The target was molybdopterin adenylyltransferase from Nitrospirota.

Target sequence: MLQVAVIVVSSKIATGSETDTGRAALEQMVAEIPGKVALYEVVPDDRRAVAERLAAIADAGQADVILTIGGTGVRPTDWAPEATRDVVGKEIPGIGEAMRQESVKKVKTAMLSRGTAGIRGGTLIVNLPGSPRGAKDNLGVILPILEHTVEKIRKQTASHQR

Starting minibinder: SEERERLRRELKRRAFKAVKEIAGDRITDEEADRVVDNFERHTPSALLDLGSSPERARRVIAAWVRAFLEEKQ

Computed backbone of the complex, before any changes:
Amino acid sequence: MLQVAVIVVSSKIATGSETDTGRAALEQMVAEIPGKVALYEVVPDDRRAVAERLAAIADAGQADVILTIGGTGVRPTDWAPEATRDVVGKEIPGIGEAMRQESVKKVKTAMLSRGTAGIRGGTLIVNLPGSPRGAKDNLGVILPILEHTVEKIRKQTASHQR
Amino acid sequence: SEERERLRRELKRRAFKAVKEIAGDRITDEEADRVVDNFERHTPSALLDLGSSPERARRVIAAWVRAFLEEKQ
Repeated sequence: MLQVAVIVVSSKIATGSETDTGRAALEQMVAEIPGKVALYEVVPDDRRAVAERLAAIADAGQADVILTIGGTGVRPTDWAPEATRDVVGKEIPGIGEAMRQESVKKVKTAMLSRGTAGIRGGTLIVNLPGSPRGAKDNLGVILPILEHTVEKIRKQTASHQR
Repeated sequence: SEERERLRRELKRRAFKAVKEIAGDRITDEEADRVVDNFERHTPSALLDLGSSPERARRVIAAWVRAFLEEKQ
């Protein structure tokens, strides 16, 4: 069963000026595969804070997959892809490409999304858009490959101990 | 448990001190309490890091202070 962490990147939610309405839908989607949301956090729109949370969760072995929600656009405060690049050893640009390719079929402004994915230790990190609709649609693109991807990451880690 | 709750209260006091140190006169005690409560509620594992990795936790707290101060503007 995949352990999934969700990190909402939003200063408005973090400070209480906006309500987080996307949690239930994400939890339901993760449950459609052998997975559960084991950790759900909110972090301000701050590159260093996002990077620190991603690294801390990955290094502690708290999740197989970390999904970030928000901070992927072109606003001056949007730093989730850069925070991800700061802490991963391998980037997986094809994940971001696949998500954008499907999203632009529904809405042209998806081409402005800068979401990416990468690996830190045994943990996959994927950036999703902040809107509830965008997060749901993009998660749907990657759900079919999450178990396989984590299995590949684990095989490299586990094979050394046989 | 009483021991876990005592630890939580101690870590919140450290978080409050950090908020006041970072923000100085730009934040009231009531506002600092709200920042700490939001930090605890939204990133509870980062609160625990104040005990084991104080510098890592302080960097996260600094971001929460900045987010609050920017919202006031």

All structures and binding effects here were computed and would need confirming by experiment.

## Variant 1: positions 42, 63 and 66

The sequence containing H42->S, A63->V and R66->K was predicted to bind about as tightly as the starting design, which remained the incumbent. In binder helix 2, serine kept histidine's backbone hydrogen bond to target V42 but lost its contact with target A14. In helix 4, valine added contact with target P44, while lysine dropped arginine's salt bridge to target D46. Gains and losses may have cancelled, though their separate effects were unresolved.

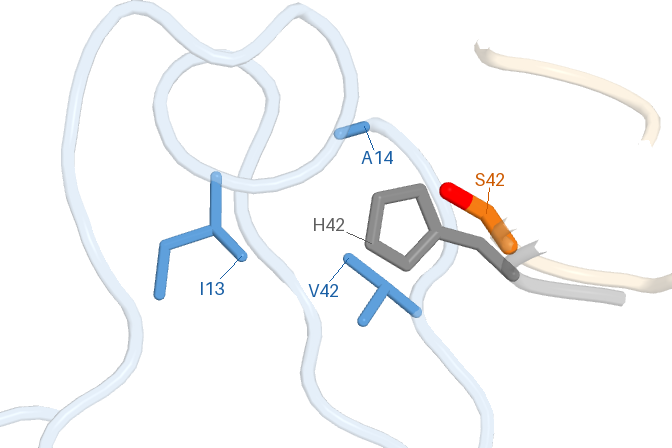
H42->S near target I13, A14 and V42, with the old side chain gray, the new one orange and target residues blue. Dashes in these pictures mark polar contacts in a single prediction; the description keeps to bonds found in a majority of the models.

## Variant 2: position 42

H42->G rendered the binder far more potent at binding than the incumbent, by prediction. Glycine gave up histidine's packing against target A14 and V42 but kept the backbone hydrogen bond, which needs no side chain. Binder T43 now reached target V43, and binder A63 reached target P44. Removing bulk plausibly let the surfaces settle together. This variant became the incumbent.

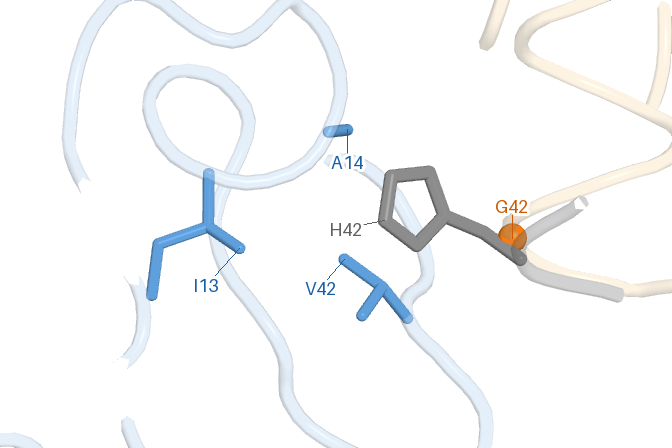
H42->G beside target I13, A14 and V42.

## Variant 3: position 46

A46->W was flagged as probably binding far more loosely than the incumbent. The helix 3 alanine had rested against target R53, whereas tryptophan found no stable partner. Binder V60 also lost contact with that arginine, and binder S45 lost its backbone hydrogen bond to target E41. The large ring apparently did not fit and disturbed its neighbours, so alanine stayed.

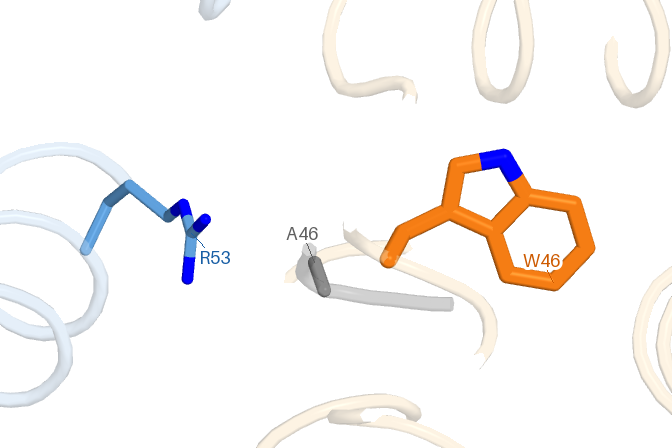
A46->W with target R53.

## Variant 4: position 43

In the presence of T43->R, predicted binding appeared greatly diminished. This loop threonine had lain against target E41 and V43. Arginine formed a salt bridge with E41 but brought its positive charge near target R53, and binder P44, S45 and A46 each lost an interaction. Repulsion and crowding probably outweighed the new ion pair, and the mutation was dropped.

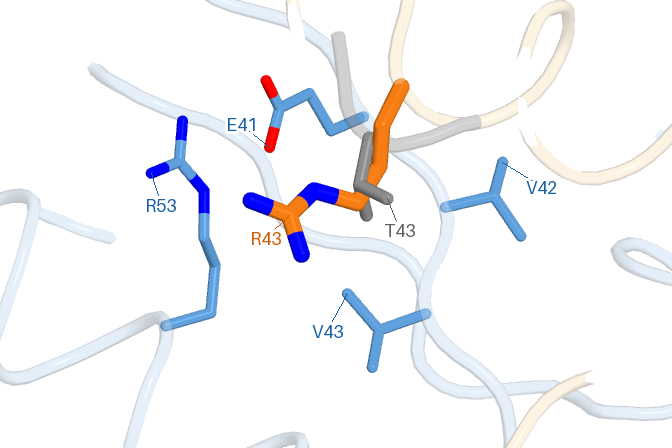
T43->R among target E41, V42, V43 and R53.

## Variant 5: positions 44, 59 and 67

The variant with P44->Y, R59->E and A67->Q was predicted to engage the target far less strongly than the incumbent did. Previously, binder P44 had touched target E41, binder R59 had paired with target E52, and binder A67 had touched target P44. The variant could not be placed reliably on the target, so contacts could not explain the loss. None of the mutations was kept.

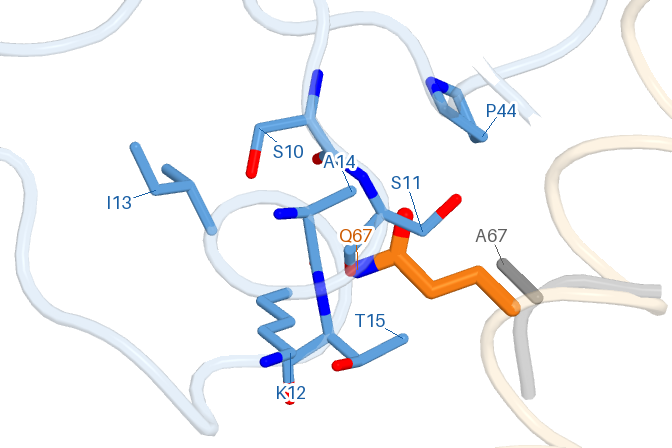
A67->Q overlaid on the incumbent's pose, near target S10 to T15 and P44.

## Variant 6: position 63

A63->E left the binder's modelled hold much looser than the incumbent's. The helix 4 alanine had fitted against target P44 and D46. Glutamate reached target R48, A49 and E52, but put a negative charge beside D46, and binder D49 lost its salt bridge to target R53. Both charge and size may have suited this spot poorly. Alanine was retained.

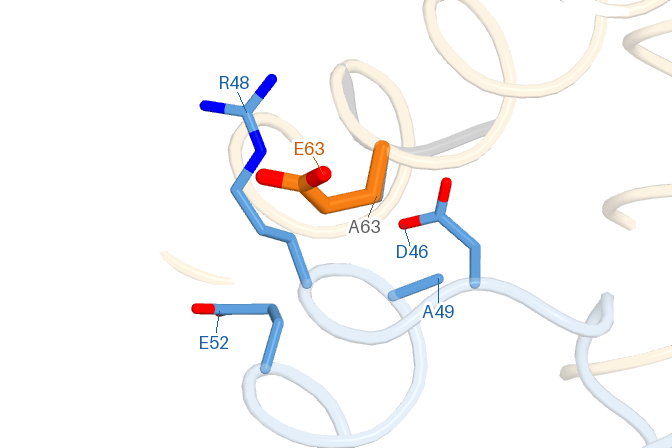
A63->E near target D46, R48, A49 and E52, with the old binder overlaid on the new pose.

## Variant 7: position 56

The sequence containing R56->L was computed to bind much more loosely than the incumbent. From helix 4, arginine had formed a salt bridge with target E52 and touched target A56. Leucine still lay against E52 but did neither. With no compensation elsewhere, losing charge and reach was the likely cost in this background, and the incumbent stood.

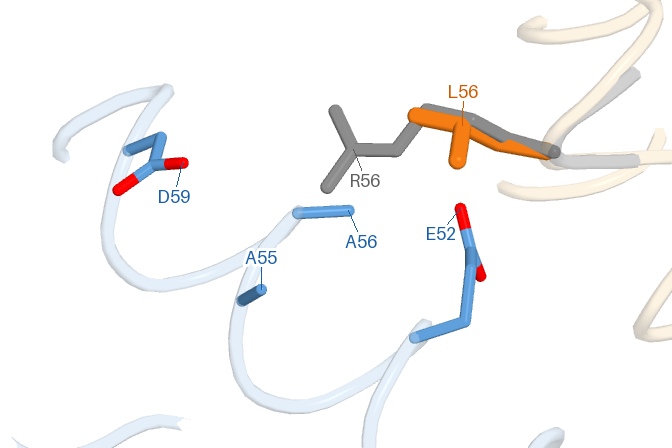
R56->L facing target E52, A55, A56 and D59.

## Variant 8: position 42

Modelling suggested that G42->V made the binder far less potent at binding than the incumbent. Valine preserved the backbone hydrogen bond to target V42 and added packing there. However, binder T43 traded its contact with target V43 for a hydrogen bond to the target backbone, and binder P44 left target E41. The branched side chain may have prevented the close fit allowed by glycine, which was kept.

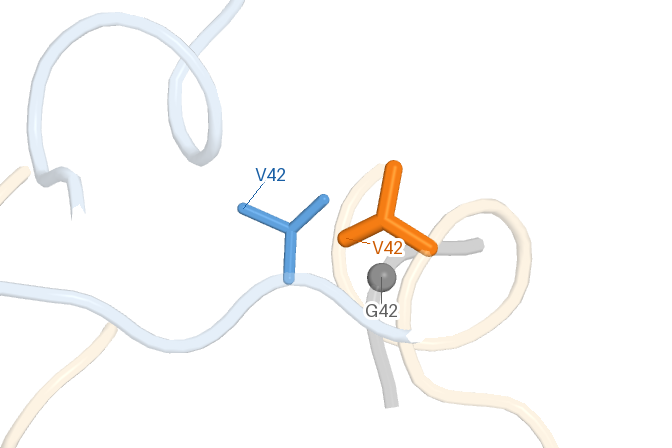
Binder G42->V opposite target V42.

## Variant 9: position 66

R66->P was flagged as likely to bind much more loosely than the incumbent. Arginine's salt bridge to target D46 vanished, proline made no lasting contact, and the binder shifted on the target. Proline lacks the backbone amide hydrogen that helices rely on, so distortion of helix 4 may have compounded the loss. Arginine stayed.

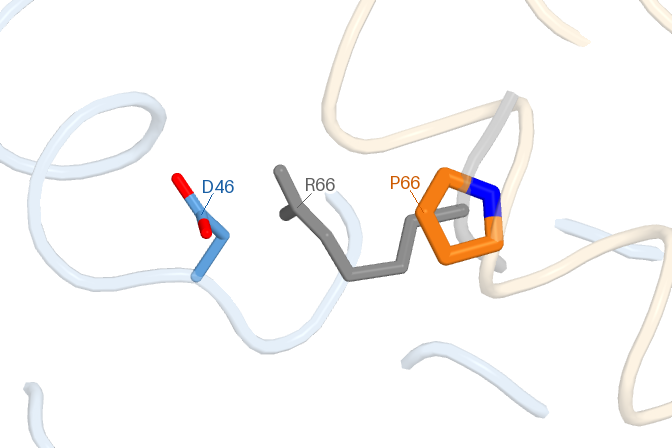
R66->P with target D46.

## Variant 10: position 59

With R59->V present, predicted binding appeared enhanced. The helix 4 arginine had formed a salt bridge with target E52 but also sat near the positive target R48. Neutral valine packed against both residues, whose side chains have nonpolar stretches beneath their charged tips. Relieving repulsion was plausibly worth more than the salt bridge. The new incumbent carried H42->G and R59->V.

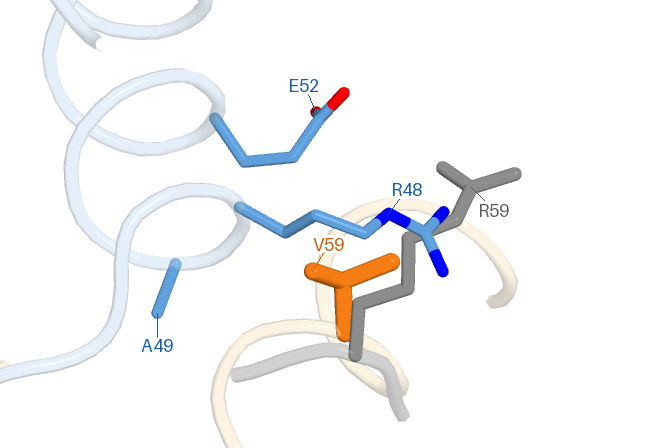
R59->V beside target R48, A49 and E52.

## Variant 11: position 43

The T43->L variant was expected to engage the target less strongly than the incumbent did. Leucine touched target E41 and R53, where threonine had touched E41 and V43. As with arginine here, binder P44, S45 and A46 lost interactions. Because leucine is uncharged, this repetition suggested that bulk itself unsettled the start of helix 3. Threonine remained.

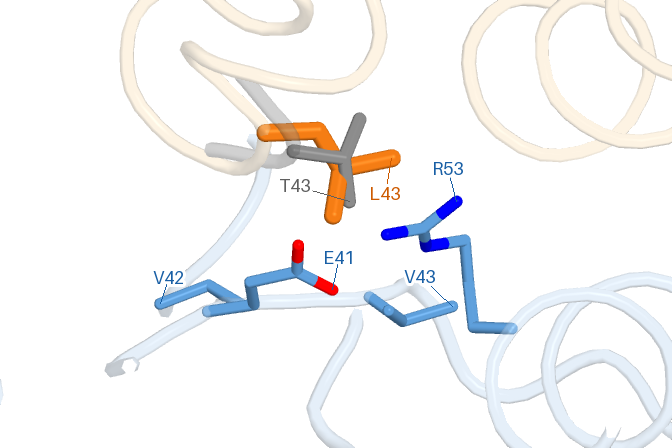
T43->L among target E41, V42, V43 and R53.

## Variant 12: position 42

G42->S left the predicted hold on the target looser than the incumbent's. Serine kept the backbone hydrogen bond and added contact with target V42, yet binder T43 lost target V43. That contact had also been absent with histidine and valine, suggesting that even a small side chain interfered. Glycine was carried forward.

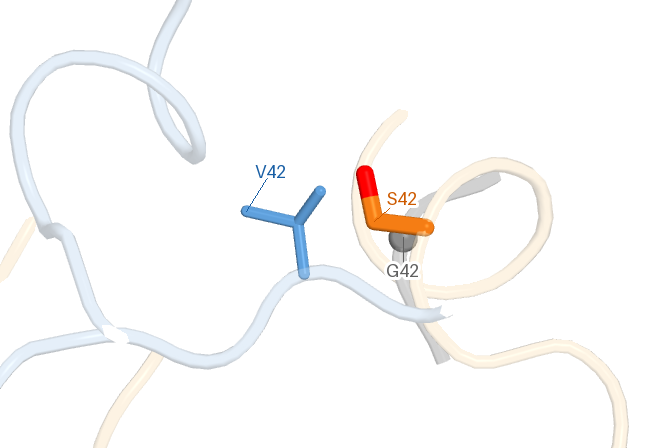
G42->S opposite target V42.

## Variant 13: positions 59, 63 and 67

The sequence containing V59->M, A63->L and A67->E was predicted to bind far more loosely and was set aside. It enlarged small helix 4 residues that had lain against target R48, E52, P44 and D46. Overcrowding was conceivable, but there was no trustworthy model of the complex to show it, and no single mutation could be blamed.

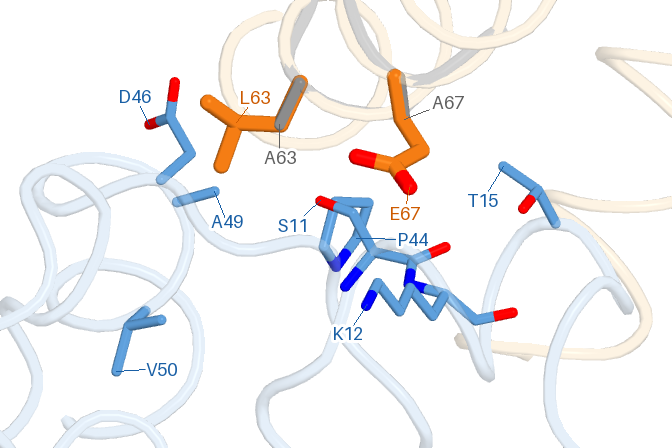
A63->L and A67->E overlaid on the incumbent's pose, near target S11, K12, T15, P44, D46 and A49.

## Variant 14: position 49

By prediction, D49->E made the binder about as potent at binding as the incumbent. Both acids formed a salt bridge from helix 3 to target R53, so the extra methylene seemed to matter little when the charge was conserved. The incumbent was unchanged.

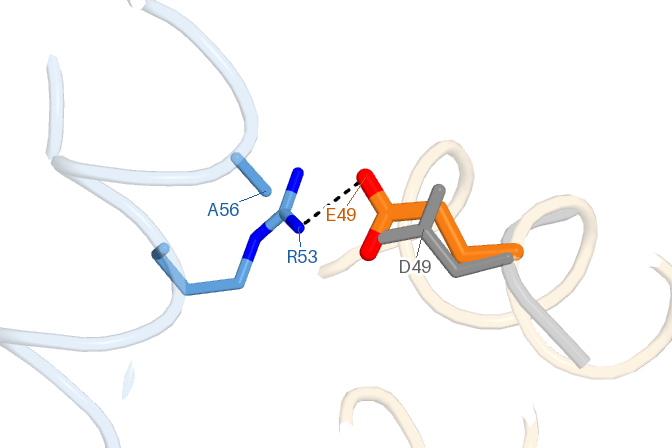
D49->E near target R53 and A56.

## Variant 15: positions 44, 45 and 56

The combination of P44->K, S45->E and R56->V was flagged as probably binding far more loosely than the incumbent. Lysine only grazed target E41, where proline had packed. Glutamate replaced serine's hydrogen bonds to target E41 and R53 with glancing contacts. Valine still touched target E52 but lacked arginine's salt bridges to target E52 and D59. Any of these losses could have contributed, and the variant was discarded.

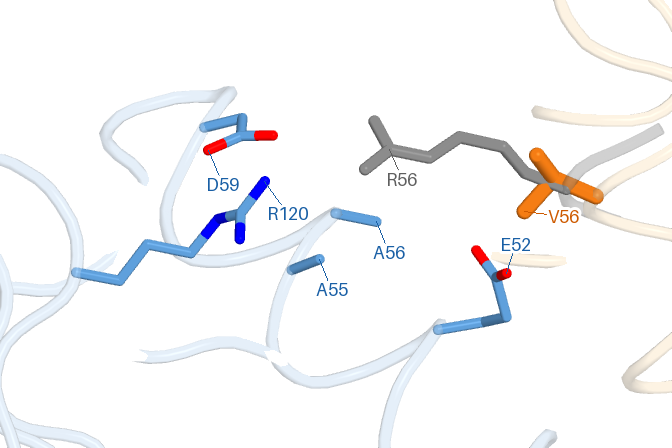
R56->V with target E52, A55, A56, D59 and R120.

## Variant 16: positions 49, 56 and 64

In the presence of D49->E, R56->L and W64->Y, computed binding appeared enhanced, and this variant became the incumbent. In helix 4, tyrosine preserved tryptophan's packing against target A14 and P44 and added a hydrogen bond to the backbone of target V42, as did binder T43. Glutamate kept the salt bridge to target R53, though it approached the negative target E52. Leucine gave up salt bridges to target E52 and D59 but removed a positive charge near target R120.

Alone, D49->E had been neutral and R56->L strongly unfavorable, which made tyrosine a tempting explanation. However, W64->Y was never tested by itself, and R56->L had been tried before R59->V changed its surroundings. The gain could be credited only to the combination.

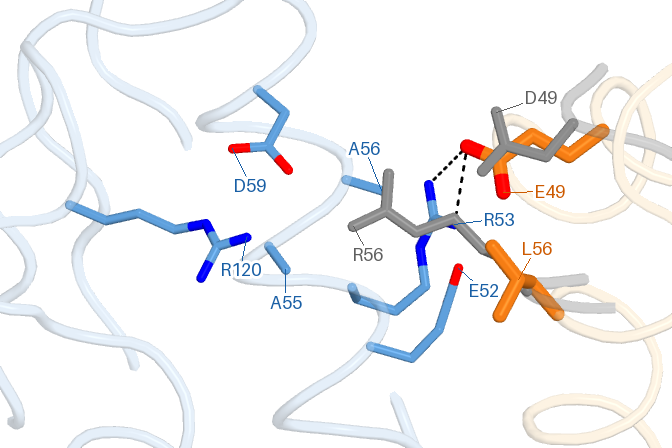
R56->L and D49->E near target E52, R53, A56, D59 and R120.

## Variant 17: position 49

The E49->D variant was predicted to engage the target about as strongly as the incumbent did. Aspartate maintained the salt bridge to target R53 and avoided the close approach to target E52, with no evident benefit. Either acid again seemed adequate, and glutamate stayed.

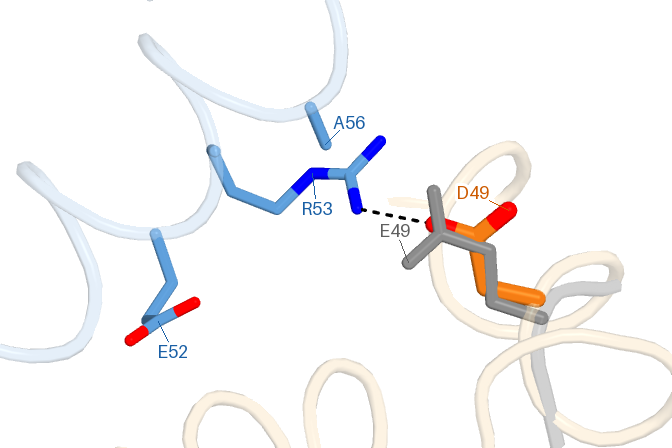
E49->D beside target E52, R53 and A56.

## The final design and its interface

The best design overall carried H42->G, D49->E, R56->L, R59->V and W64->Y, and was predicted to bind far more tightly than the start.

Final sequence: SEERERLRRELKRRAFKAVKEIAGDRITDEEADRVVDNFERGTPSALLELGSSPELARVVIAAYVRAFLEEKQ

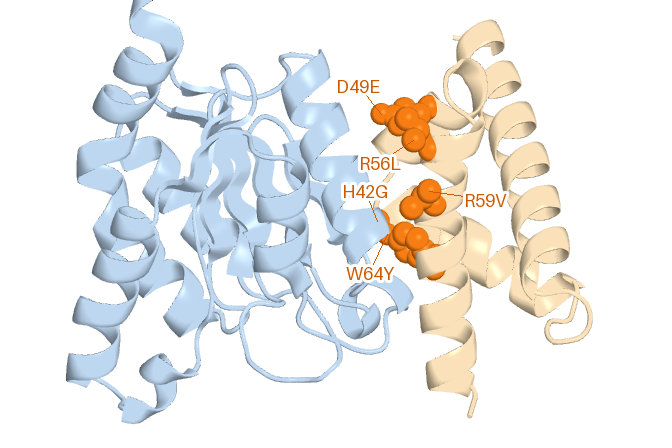
The final complex, with the target pale blue, the binder pale orange and side chains that differ from the start as orange spheres.

The predictions favored a close backbone approach to target V42, with glycine at binder position 42 and compact threonine at 43. Next to these, binder P44 lay against target E41, and binder S45 hydrogen bonded to target E41 and R53. That arginine was further met by a small alanine at binder position 46, valine at 60 and either acid at 49.

Along binder helix 4, they favored neutral valine at 59 against target R48, alanine at 63 and arginine at 66 by target D46, and an aromatic ring at 64 against target A14 and P44. Tyrosine at 64 and leucine at 56 were supported only together, alongside glutamate at 49.

They disfavored the side chains tried in place of glycine 42, bulk at 43 or 46, proline at 66, and like charges near target D46, R48 or R53, even when the same residue made an attractive contact elsewhere.